# Editing a minibinder against a Saccharospirillum DUF3081 protein

A tyrosine on a loop was the landmark of this site on the target, a DUF3081 family protein from Saccharospirillum. The second and third helices of an 87-residue minibinder met around it.

Target sequence: MSEKIEVGNALRAFQTVIDNGSKTDKGYELDGLVADTGFDGYTVTLGDGAVTLTLMFHQTFSVDSPNSRATENFIKRLDVLLDKYQ

Starting binder: SEEDARKVRDVAERRLREAMSMVYAGASTEEIERKVKSILEEVKRLIREKGLEGEEARRILIVTAFAIQLILREHRERLAEAAKANQ

Modelled complex:
């Protein structure tokens, strides 16, 4: 609610996890983030265990989060990731 | 096998490059969406044919889904740029 996630930044974070992450049974993992695909095969997801960002077919997205603090921590983690892997 | 997985990834990459070329050539949204949907179905079919399972198949699908998202984003950005140029 308090902070927006921009689609471009979400895609850059996803790319970062795919490019730099470890291949695991959960997909790709990097710095506490997991990149995966959704049920329909077009949807991509990025999660930190508490929060899941889902990017859907028409470039819309949803955030599944237990509370606003978890969402804020997730956004901060994305920002740290993007800064670290410039 | 790893060689079979590589072959599927190579096919997917080639087909996805075709879709991006369609974006740059000015193809319609309907054409682009139809193309990327057909690519995903082709990748799923190849995974089945090669007997790829579990983590190997999942990671191919993750990369494919991501590439489709990049193609769709590029298409939308180019449409937006065209709209601004006509202001």
């Amino acid at each position: 609610m308090s902070e927006k996630i921009e689609v471009g930044n979400a895609l850059r974070a996803f790319q970062t996890v795919i490019d730099n992450g470890s291949k695991t049974d959960k997909g790709y993992e990097l710095d506490g983030l997991v990149a995966d695909t959704g049920f329909d095969g077009y949807t991509v997801t990025l999660g930190d265990g508490a929060v899941t960002l889902t990017l859907m077919f028409h470039q819309t997205f949803s955030v599944d989060s237990p509370n606003s603090r978890a969402t804020e921590n997730f956004i901060k983690r994305l920002d740290v990731l993007l800064d670290k892997y410039q | 096998s790893e060689e079979d997985a590589r072959k599927v990834r190579d096919v997917a990459e080639r087909r996805l490059r075709e879709a991006m070329s369609m974006v740059y050539a000015g193809a319609s949204t309907e054409e682009i969406e139809r193309k990327v949907k057909s690519i995903l179905e082709e990748v799923k079919r190849l995974i089945r044919e090669k007997g790829l399972e579990g983590e190997e198949a999942r990671r191919i699908l993750i990369v494919t889904a991501f590439a489709i998202q990049l193609i769709l984003r590029e298409h939308r950005e180019r449409l937006a740029e065209a709209a601004k140029a006509n202001q």

Every structure here was computed, and every effect on binding was judged from a predicted interface rather than measured.

That tyrosine, target Tyr42, touched binder Lys37, Leu40, Ala65 and Ile68. The binder's helix 3 also ran past target Leu11, Phe14 and Tyr28. Each variant was built on the best design so far, called the template, and compared with it.

## I62R and R76H

In helix 3, binder Ile62 lay against target Phe14, Gly27, Tyr28, Asp36 and Thr37, while binder Arg76 touched target Gln59. Together, I62R and R76H made predicted binding far weaker. No reliable pose emerged. A charge among aromatic rings was a plausible cause, though the edits were not separated.

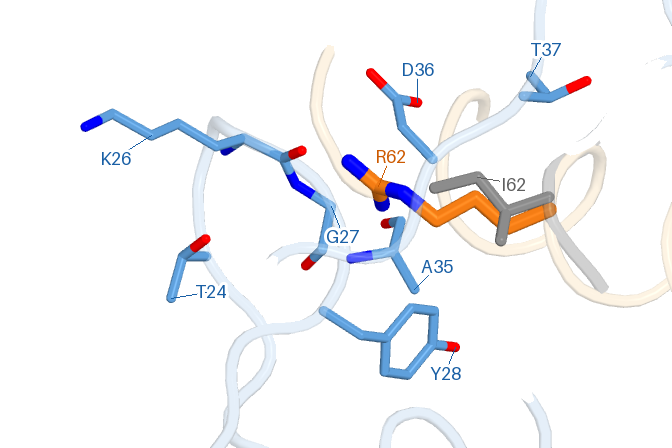
I62R overlaid on the template's pose near target Tyr28 and Asp36, with the old side chain gray, the new one orange and target residues blue. Here and below, any dashes link polar atoms that lie close in one sampled model; some don't hold up in repeat predictions, and the text doesn't count them.

## I62K

This edit changed only the isoleucine beside target Phe14 and Tyr28. With I62K, affinity was expected to fall sharply. The binder could not be placed with confidence, probably because lysine brought a charge into a position suited to nonpolar packing.

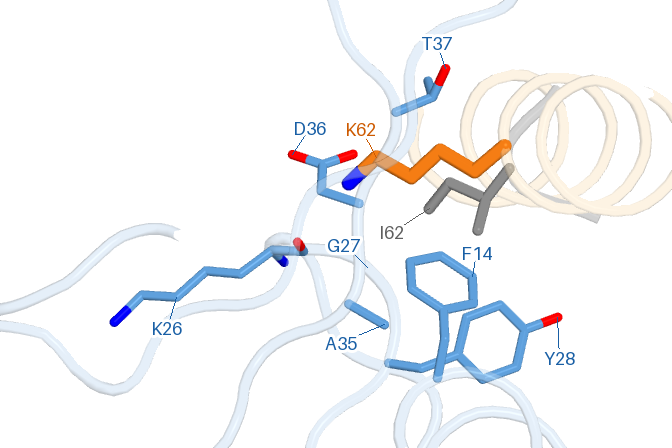
I62K overlaid on the template's pose beside target Phe14 and Tyr28.

## Q69Y and R76I

Binder Gln69, in helix 3, hydrogen-bonded to the backbone of target Tyr42 and Met56 and touched target Val44 and Leu55. Binder Arg76 met target Gln59. When evaluated, the variant with Q69Y and R76I was predicted to bind far more weakly than the template. Its pose was uncertain. A bulky tyrosine probably could not reproduce the amide's hydrogen bonds, although R76I may have contributed.

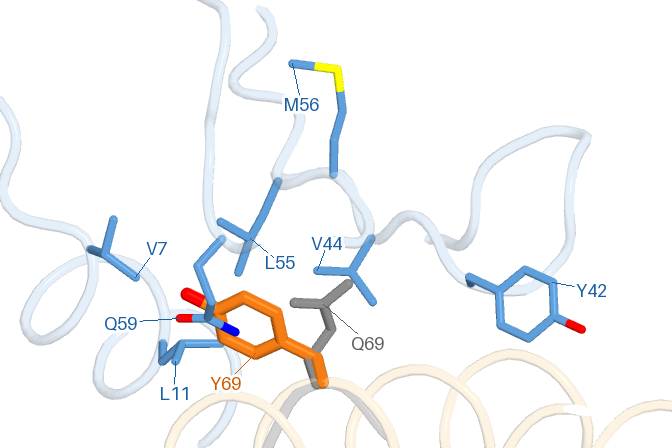
Q69Y overlaid on the template's pose near target Tyr42, Val44 and Met56.

## L70Q

Binder Leu70, in helix 3, only grazed target Gln15. With L70Q, modelled binding came out about equal to the template's, and leucine was retained. The glutamine just brushed target Leu11, suggesting that neither side chain contributed much.

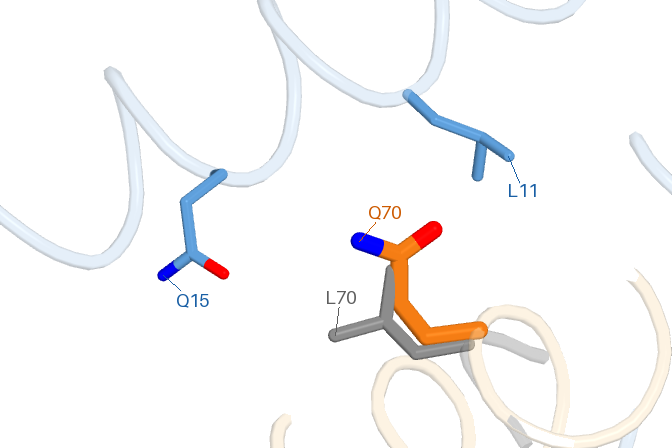
L70Q beside target Leu11 and Gln15.

## V36D and R59K

Binder Val36, in helix 2, rested on target Phe57. Binder Arg59, in helix 3, touched target Lys23 and Tyr28 and hydrogen-bonded to the target backbone at Thr24. Set against the template, the variant with V36D and R59K was far inferior in computed binding. It had no dependable pose. Either a carboxylate against an aromatic ring or the loss of arginine's reach could have been responsible.

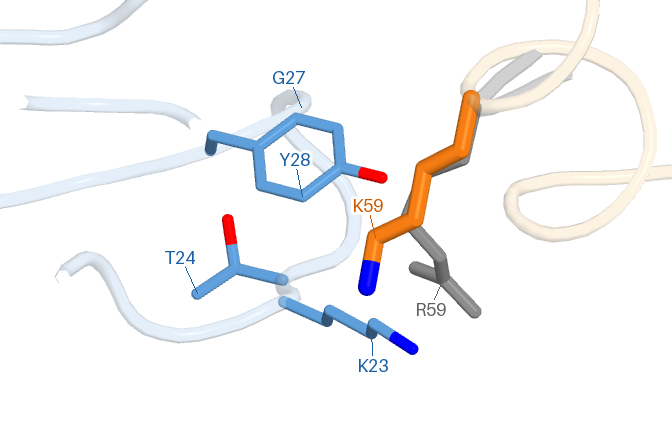
R59K overlaid on the template's pose near target Lys23, Thr24 and Tyr28.

## K37R and I62V

Binder Lys37, in helix 2, lay against target Tyr42 and Phe57, and binder Ile62 against target Phe14 and Tyr28. The binder with K37R and I62V was predicted to underperform the template by a wide margin. Its placement was unresolved. Both edits were conservative, so at least one position seemed sensitive to exact shape.

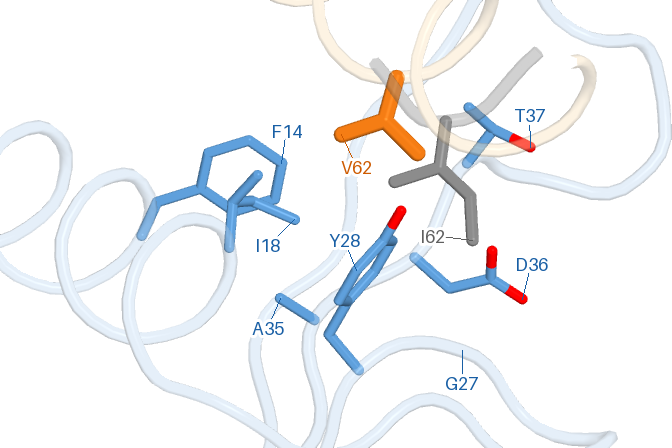
I62V among target Phe14, Ile18 and Tyr28.

## L61F

Binder Leu61, in helix 3, made only glancing contact with target Thr37. L61F made computed binding much weaker. No convincing complex formed, and the faint original contact did not explain so large a loss.

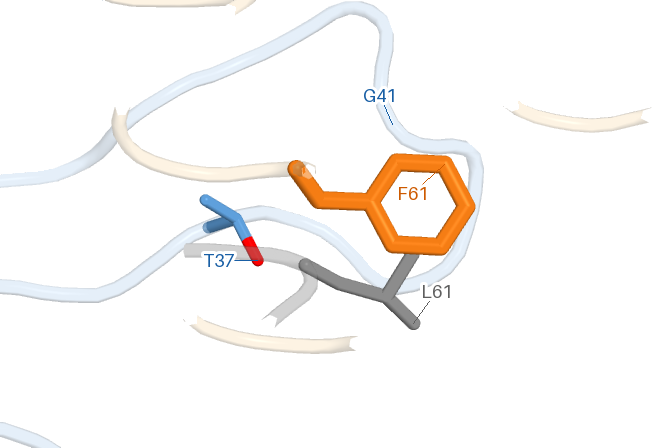
L61F near target Thr37 and Gly41.

## R58K

Binder Arg58, in helix 3, formed a salt bridge with target Asp36, touched target Lys26 and hydrogen-bonded to the target backbone at Asp25. In the event of R58K, affinity was expected to drop steeply. The pose became uncertain. Positive charge alone apparently could not replace arginine's longer, forked hydrogen-bonding group.

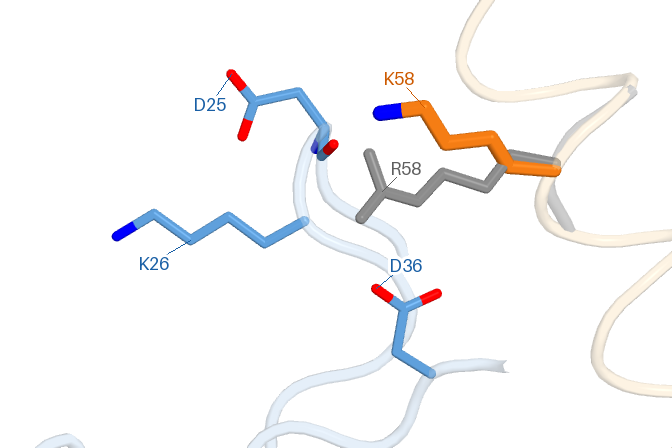
R58K overlaid on the template's pose near target Asp25, Lys26 and Asp36.

## R58E

This edit reversed the charge of the arginine paired with target Asp36. On evaluation, the R58E variant was predicted to bind more strongly than the template, and it became the new template.

Binder Glu58 formed a salt bridge with target Lys23, and binder Glu55 shifted from target Asp25 to that lysine. Binder Arg59 left target Lys23 and Thr24, gaining a salt bridge with target Asp19 and a hydrogen bond to the backbone of target Ile18. The benefit probably came from this wider rearrangement of charge partners.

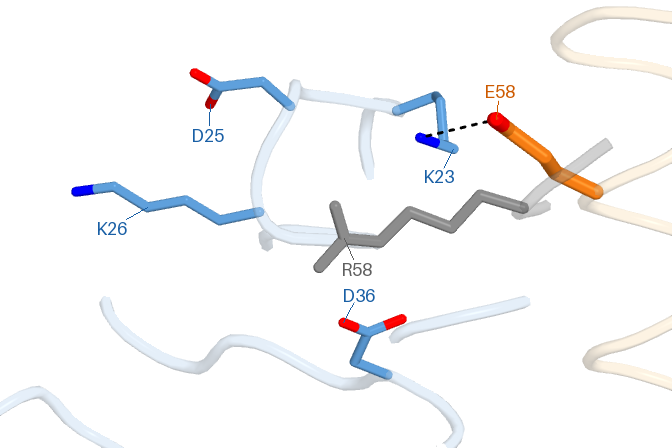
R58E with target Lys23, Asp25 and Asp36.

## I62H and R73H

Binder Ile62 now touched target Phe14, Ile18, Tyr28, Asp36 and Thr37. Farther along helix 3, binder Arg73 met target Leu11. With I62H and R73H, predicted binding came out weaker than the template's.

Binder His62 hydrogen-bonded to target Asp36 but lost target Phe14, while binder His73 touched target Val7, Gly8 and Leu11. The binder also lost its Arg59 salt bridge and its Ala65 contact with target Tyr42. Poorer nonpolar packing at position 62 was a likely, though unisolated, cause.

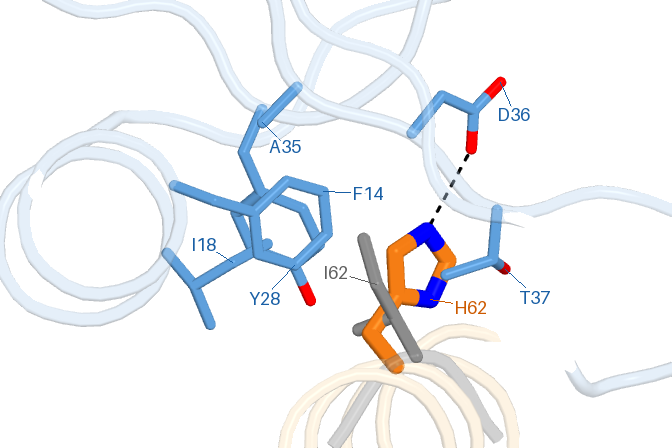
I62H among target Phe14, Tyr28 and Asp36.

## K44Y and E58Q

Binder Lys44, in helix 2, skimmed target Asp40, while binder Glu58 paired with target Lys23. Compared with the template, the variant with K44Y and E58Q proved far inferior in modelled binding. No trustworthy pose remained. Neutral glutamine could not keep the salt bridge, which may have mattered, as may the added tyrosine.

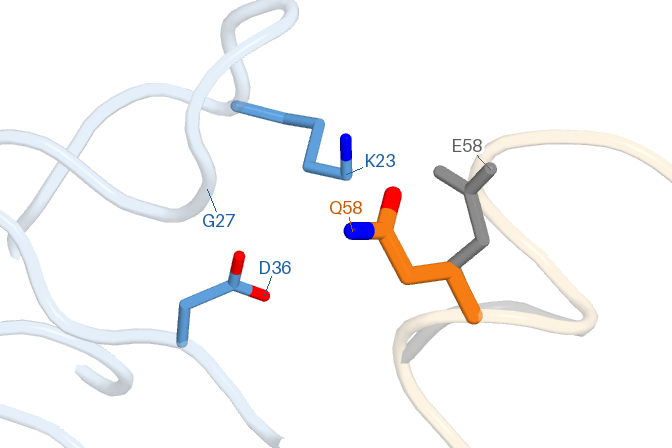
E58Q overlaid on the template's pose near target Lys23 and Asp36.

## L40R and E58D

Binder Leu40, in helix 2, covered target Gly41 and Tyr42, and binder Glu58 reached target Lys23. The binder with L40R and E58D fell far short of the template in predicted binding. It lacked a reliable pose. Arginine may have crowded the loop, or the shorter aspartate may have missed the lysine.

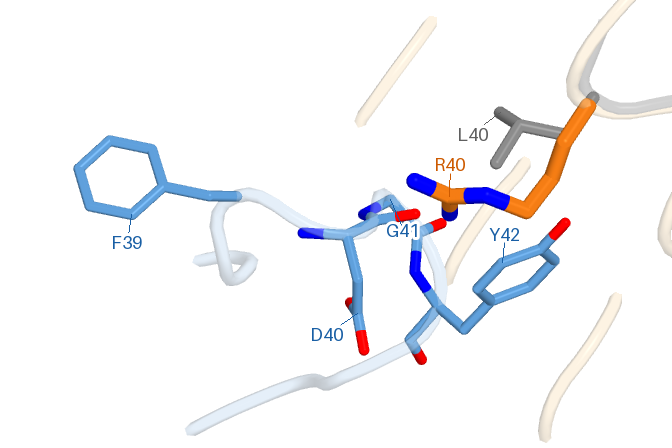
L40R overlaid on the template's pose beside target Asp40, Gly41 and Tyr42.

## A65Y

Binder Ala65, in helix 3, nestled against target Thr37 and Tyr42. A65Y made modelled binding far weaker. The binder found no well-defined placement, probably because space that suited a methyl group could not hold an aromatic ring.

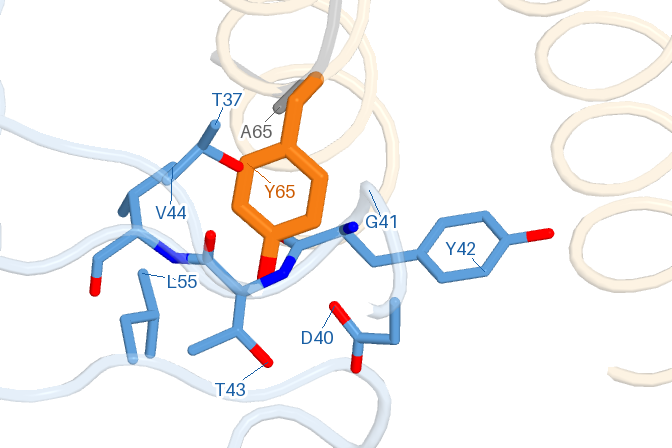
A65Y overlaid on the template's pose near target Thr37, Tyr42 and Val44.

## E33M and R59M

Binder Glu33, in helix 2, touched target Phe57, while binder Arg59 engaged target Ile18, Asp19 and Tyr28. With E33M and R59M, affinity was expected to decrease greatly. The complex was poorly defined. Methionine's inability to replace arginine's polar bonds offered one explanation, without excluding E33M.

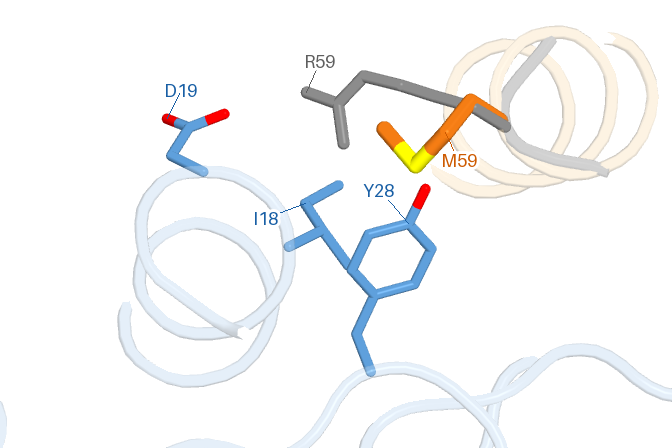
R59M overlaid on the template's pose near target Ile18, Asp19 and Tyr28.

## E58W

Here tryptophan replaced the binder glutamate paired with target Lys23. Once evaluated, the E58W variant was predicted to bind much more weakly than the template. No credible pose emerged, plausibly because the large neutral ring removed the salt bridge and fitted poorly among charged neighbours.

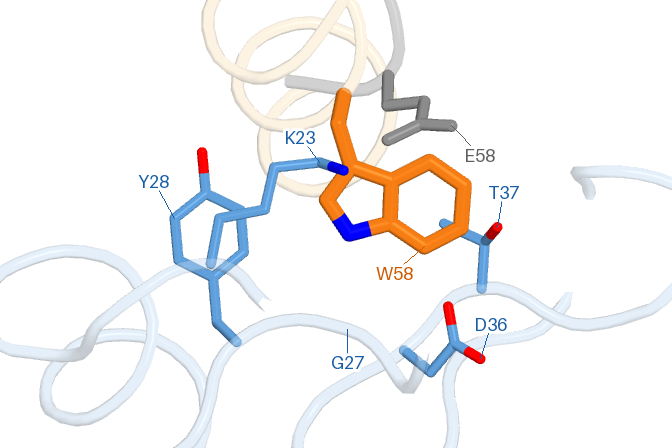
E58W near target Lys23, Tyr28 and Asp36.

## E55D and F66L

In helix 3, binder Glu55 touched target Lys23, and binder Phe66 pressed against target Leu11, Phe14, Gln15 and Ile18. With E55D and F66L, computed binding came out far stronger than the template's, and both edits were carried forward.

Binder Asp55 only grazed target Lys23, and binder Leu66 kept the ring's partners except target Leu11. Binder Arg59 gained a hydrogen bond to target Tyr28, and binder Arg73 a salt bridge with target Glu6. Smaller side chains may have let the helix settle better, but neither edit could be credited alone.

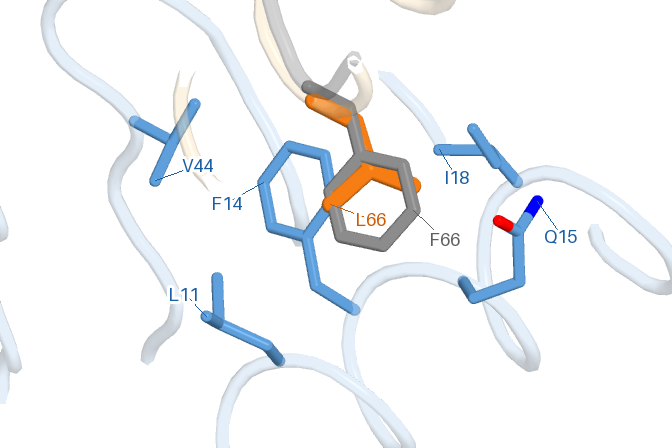
F66L against target Leu11, Phe14, Gln15 and Ile18.

## L40M

Binder Leu40 still lay over target Gly41 and Tyr42. Set against the template, the L40M variant was inferior in predicted binding. Methionine kept target Tyr42 but lost Gly41. Binder Lys37 gained a backbone hydrogen bond to that tyrosine, while binder Arg59 lost its salt bridge with target Asp19. The longer side chain may have shifted the binder.

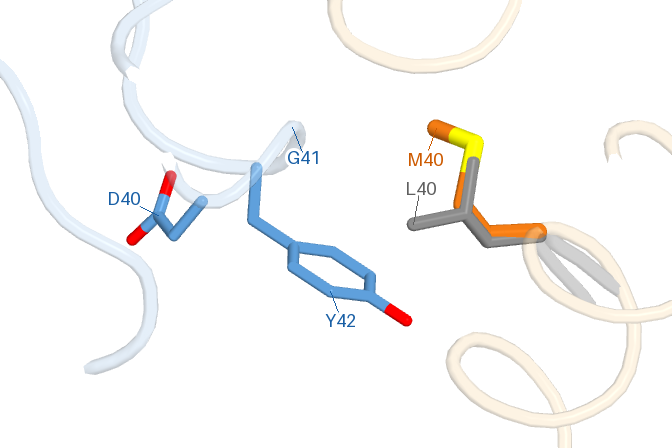
L40M beside target Asp40, Gly41 and Tyr42.

## L40A and R73H

These edits replaced the same loop-facing leucine and binder Arg73, which paired with target Glu6 and touched target Gly8 and Leu11. The binder with L40A and R73H was predicted to outbind the template, and took its place.

Binder Ala40 touched only target Gly41, and binder Lys44 gained a hydrogen bond to the backbone of target Phe39. Binder His73 lacked the salt bridge but lay against target Val7, Gly8 and Leu11. Alanine perhaps allowed a closer approach to the loop, although neither edit was tried alone.

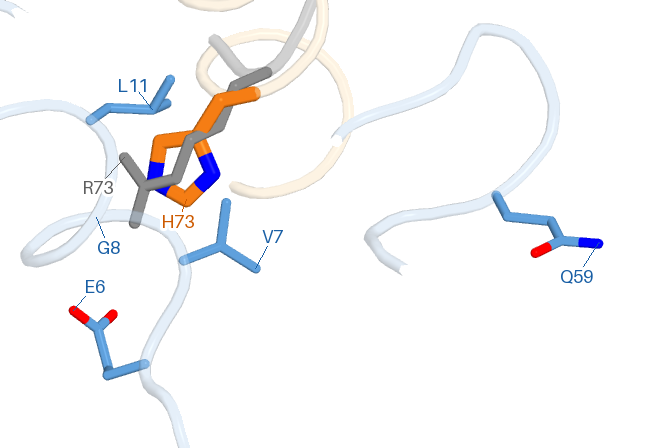
R73H near target Glu6, Val7, Gly8 and Leu11.

## L66H and H73S

Binder Leu66 contacted target Phe14, Gln15 and Ile18, and binder His73 contacted target Val7, Gly8 and Leu11. L66H and H73S made predicted binding little different, so the template stayed. Binder His66 hydrogen-bonded to target Gln15 and the backbone of target Leu11, while binder Ser73 scarcely reached the target. New polar bonds may have offset lost packing.

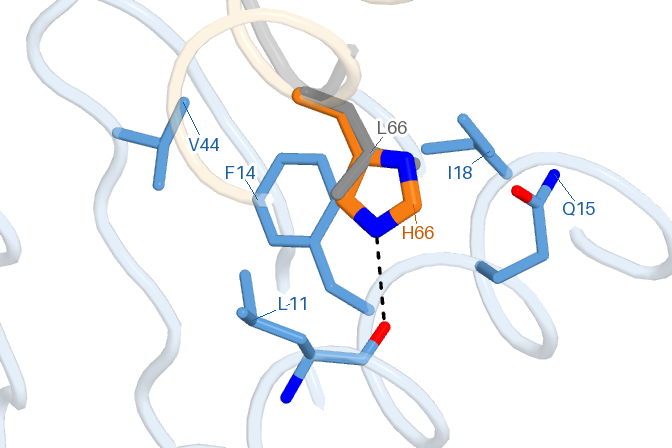
L66H among target Leu11, Phe14 and Gln15.

## The resulting design

The best design carried L40A, E55D, R58E, F66L and R73H. Its predicted binding was far stronger than the starting binder's, and its interface was modelled with confidence.

Final binder: SEEDARKVRDVAERRLREAMSMVYAGASTEEIERKVKSIAEEVKRLIREKGLEGDEAERILIVTALAIQLILHEHRERLAEAAKANQ

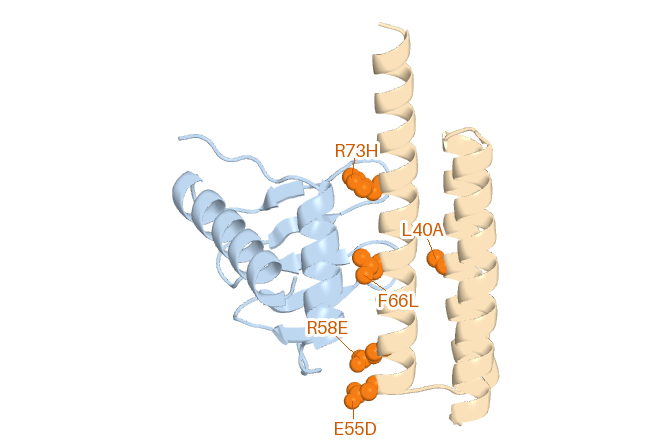
The final complex, with the target pale blue, the binder pale orange and side chains that differ from the start as orange spheres.

## What this target wanted from a binder

The predictions favored a closely fitted, largely nonpolar face on binder helix 3: isoleucine at 62 against target Phe14, Ile18 and Tyr28, and alanine at 65 against target Tyr42. Leucine at 66 and histidine at 73 suited the target's helix, although a histidine and serine pair did about as well. Binder Gln69 supplied a hydrogen bond to the backbone of target Tyr42.

At the charged edge, they favored glutamate at binder position 58, joined in the final model by binder Asp55 in pairing with target Lys23. Arginine at 59 complemented target Asp19. Along the target's loops, the preferred design placed a small residue at binder position 40 and a hydrogen-bonding lysine at 44. Binder Ile68 lay on target Tyr42, and binder Glu33, Val36 and Leu72 on target Phe57.

Single edits argued against lysine at binder position 62, lysine or tryptophan at 58, aromatic bulk at 61 or 65, and methionine at 40. Paired edits gave less certain warnings against replacing binder Val36, Arg59 or Gln69. Overall, the predictions favored side chains of the appropriate length and shape, and chemical similarity alone was a poor guide.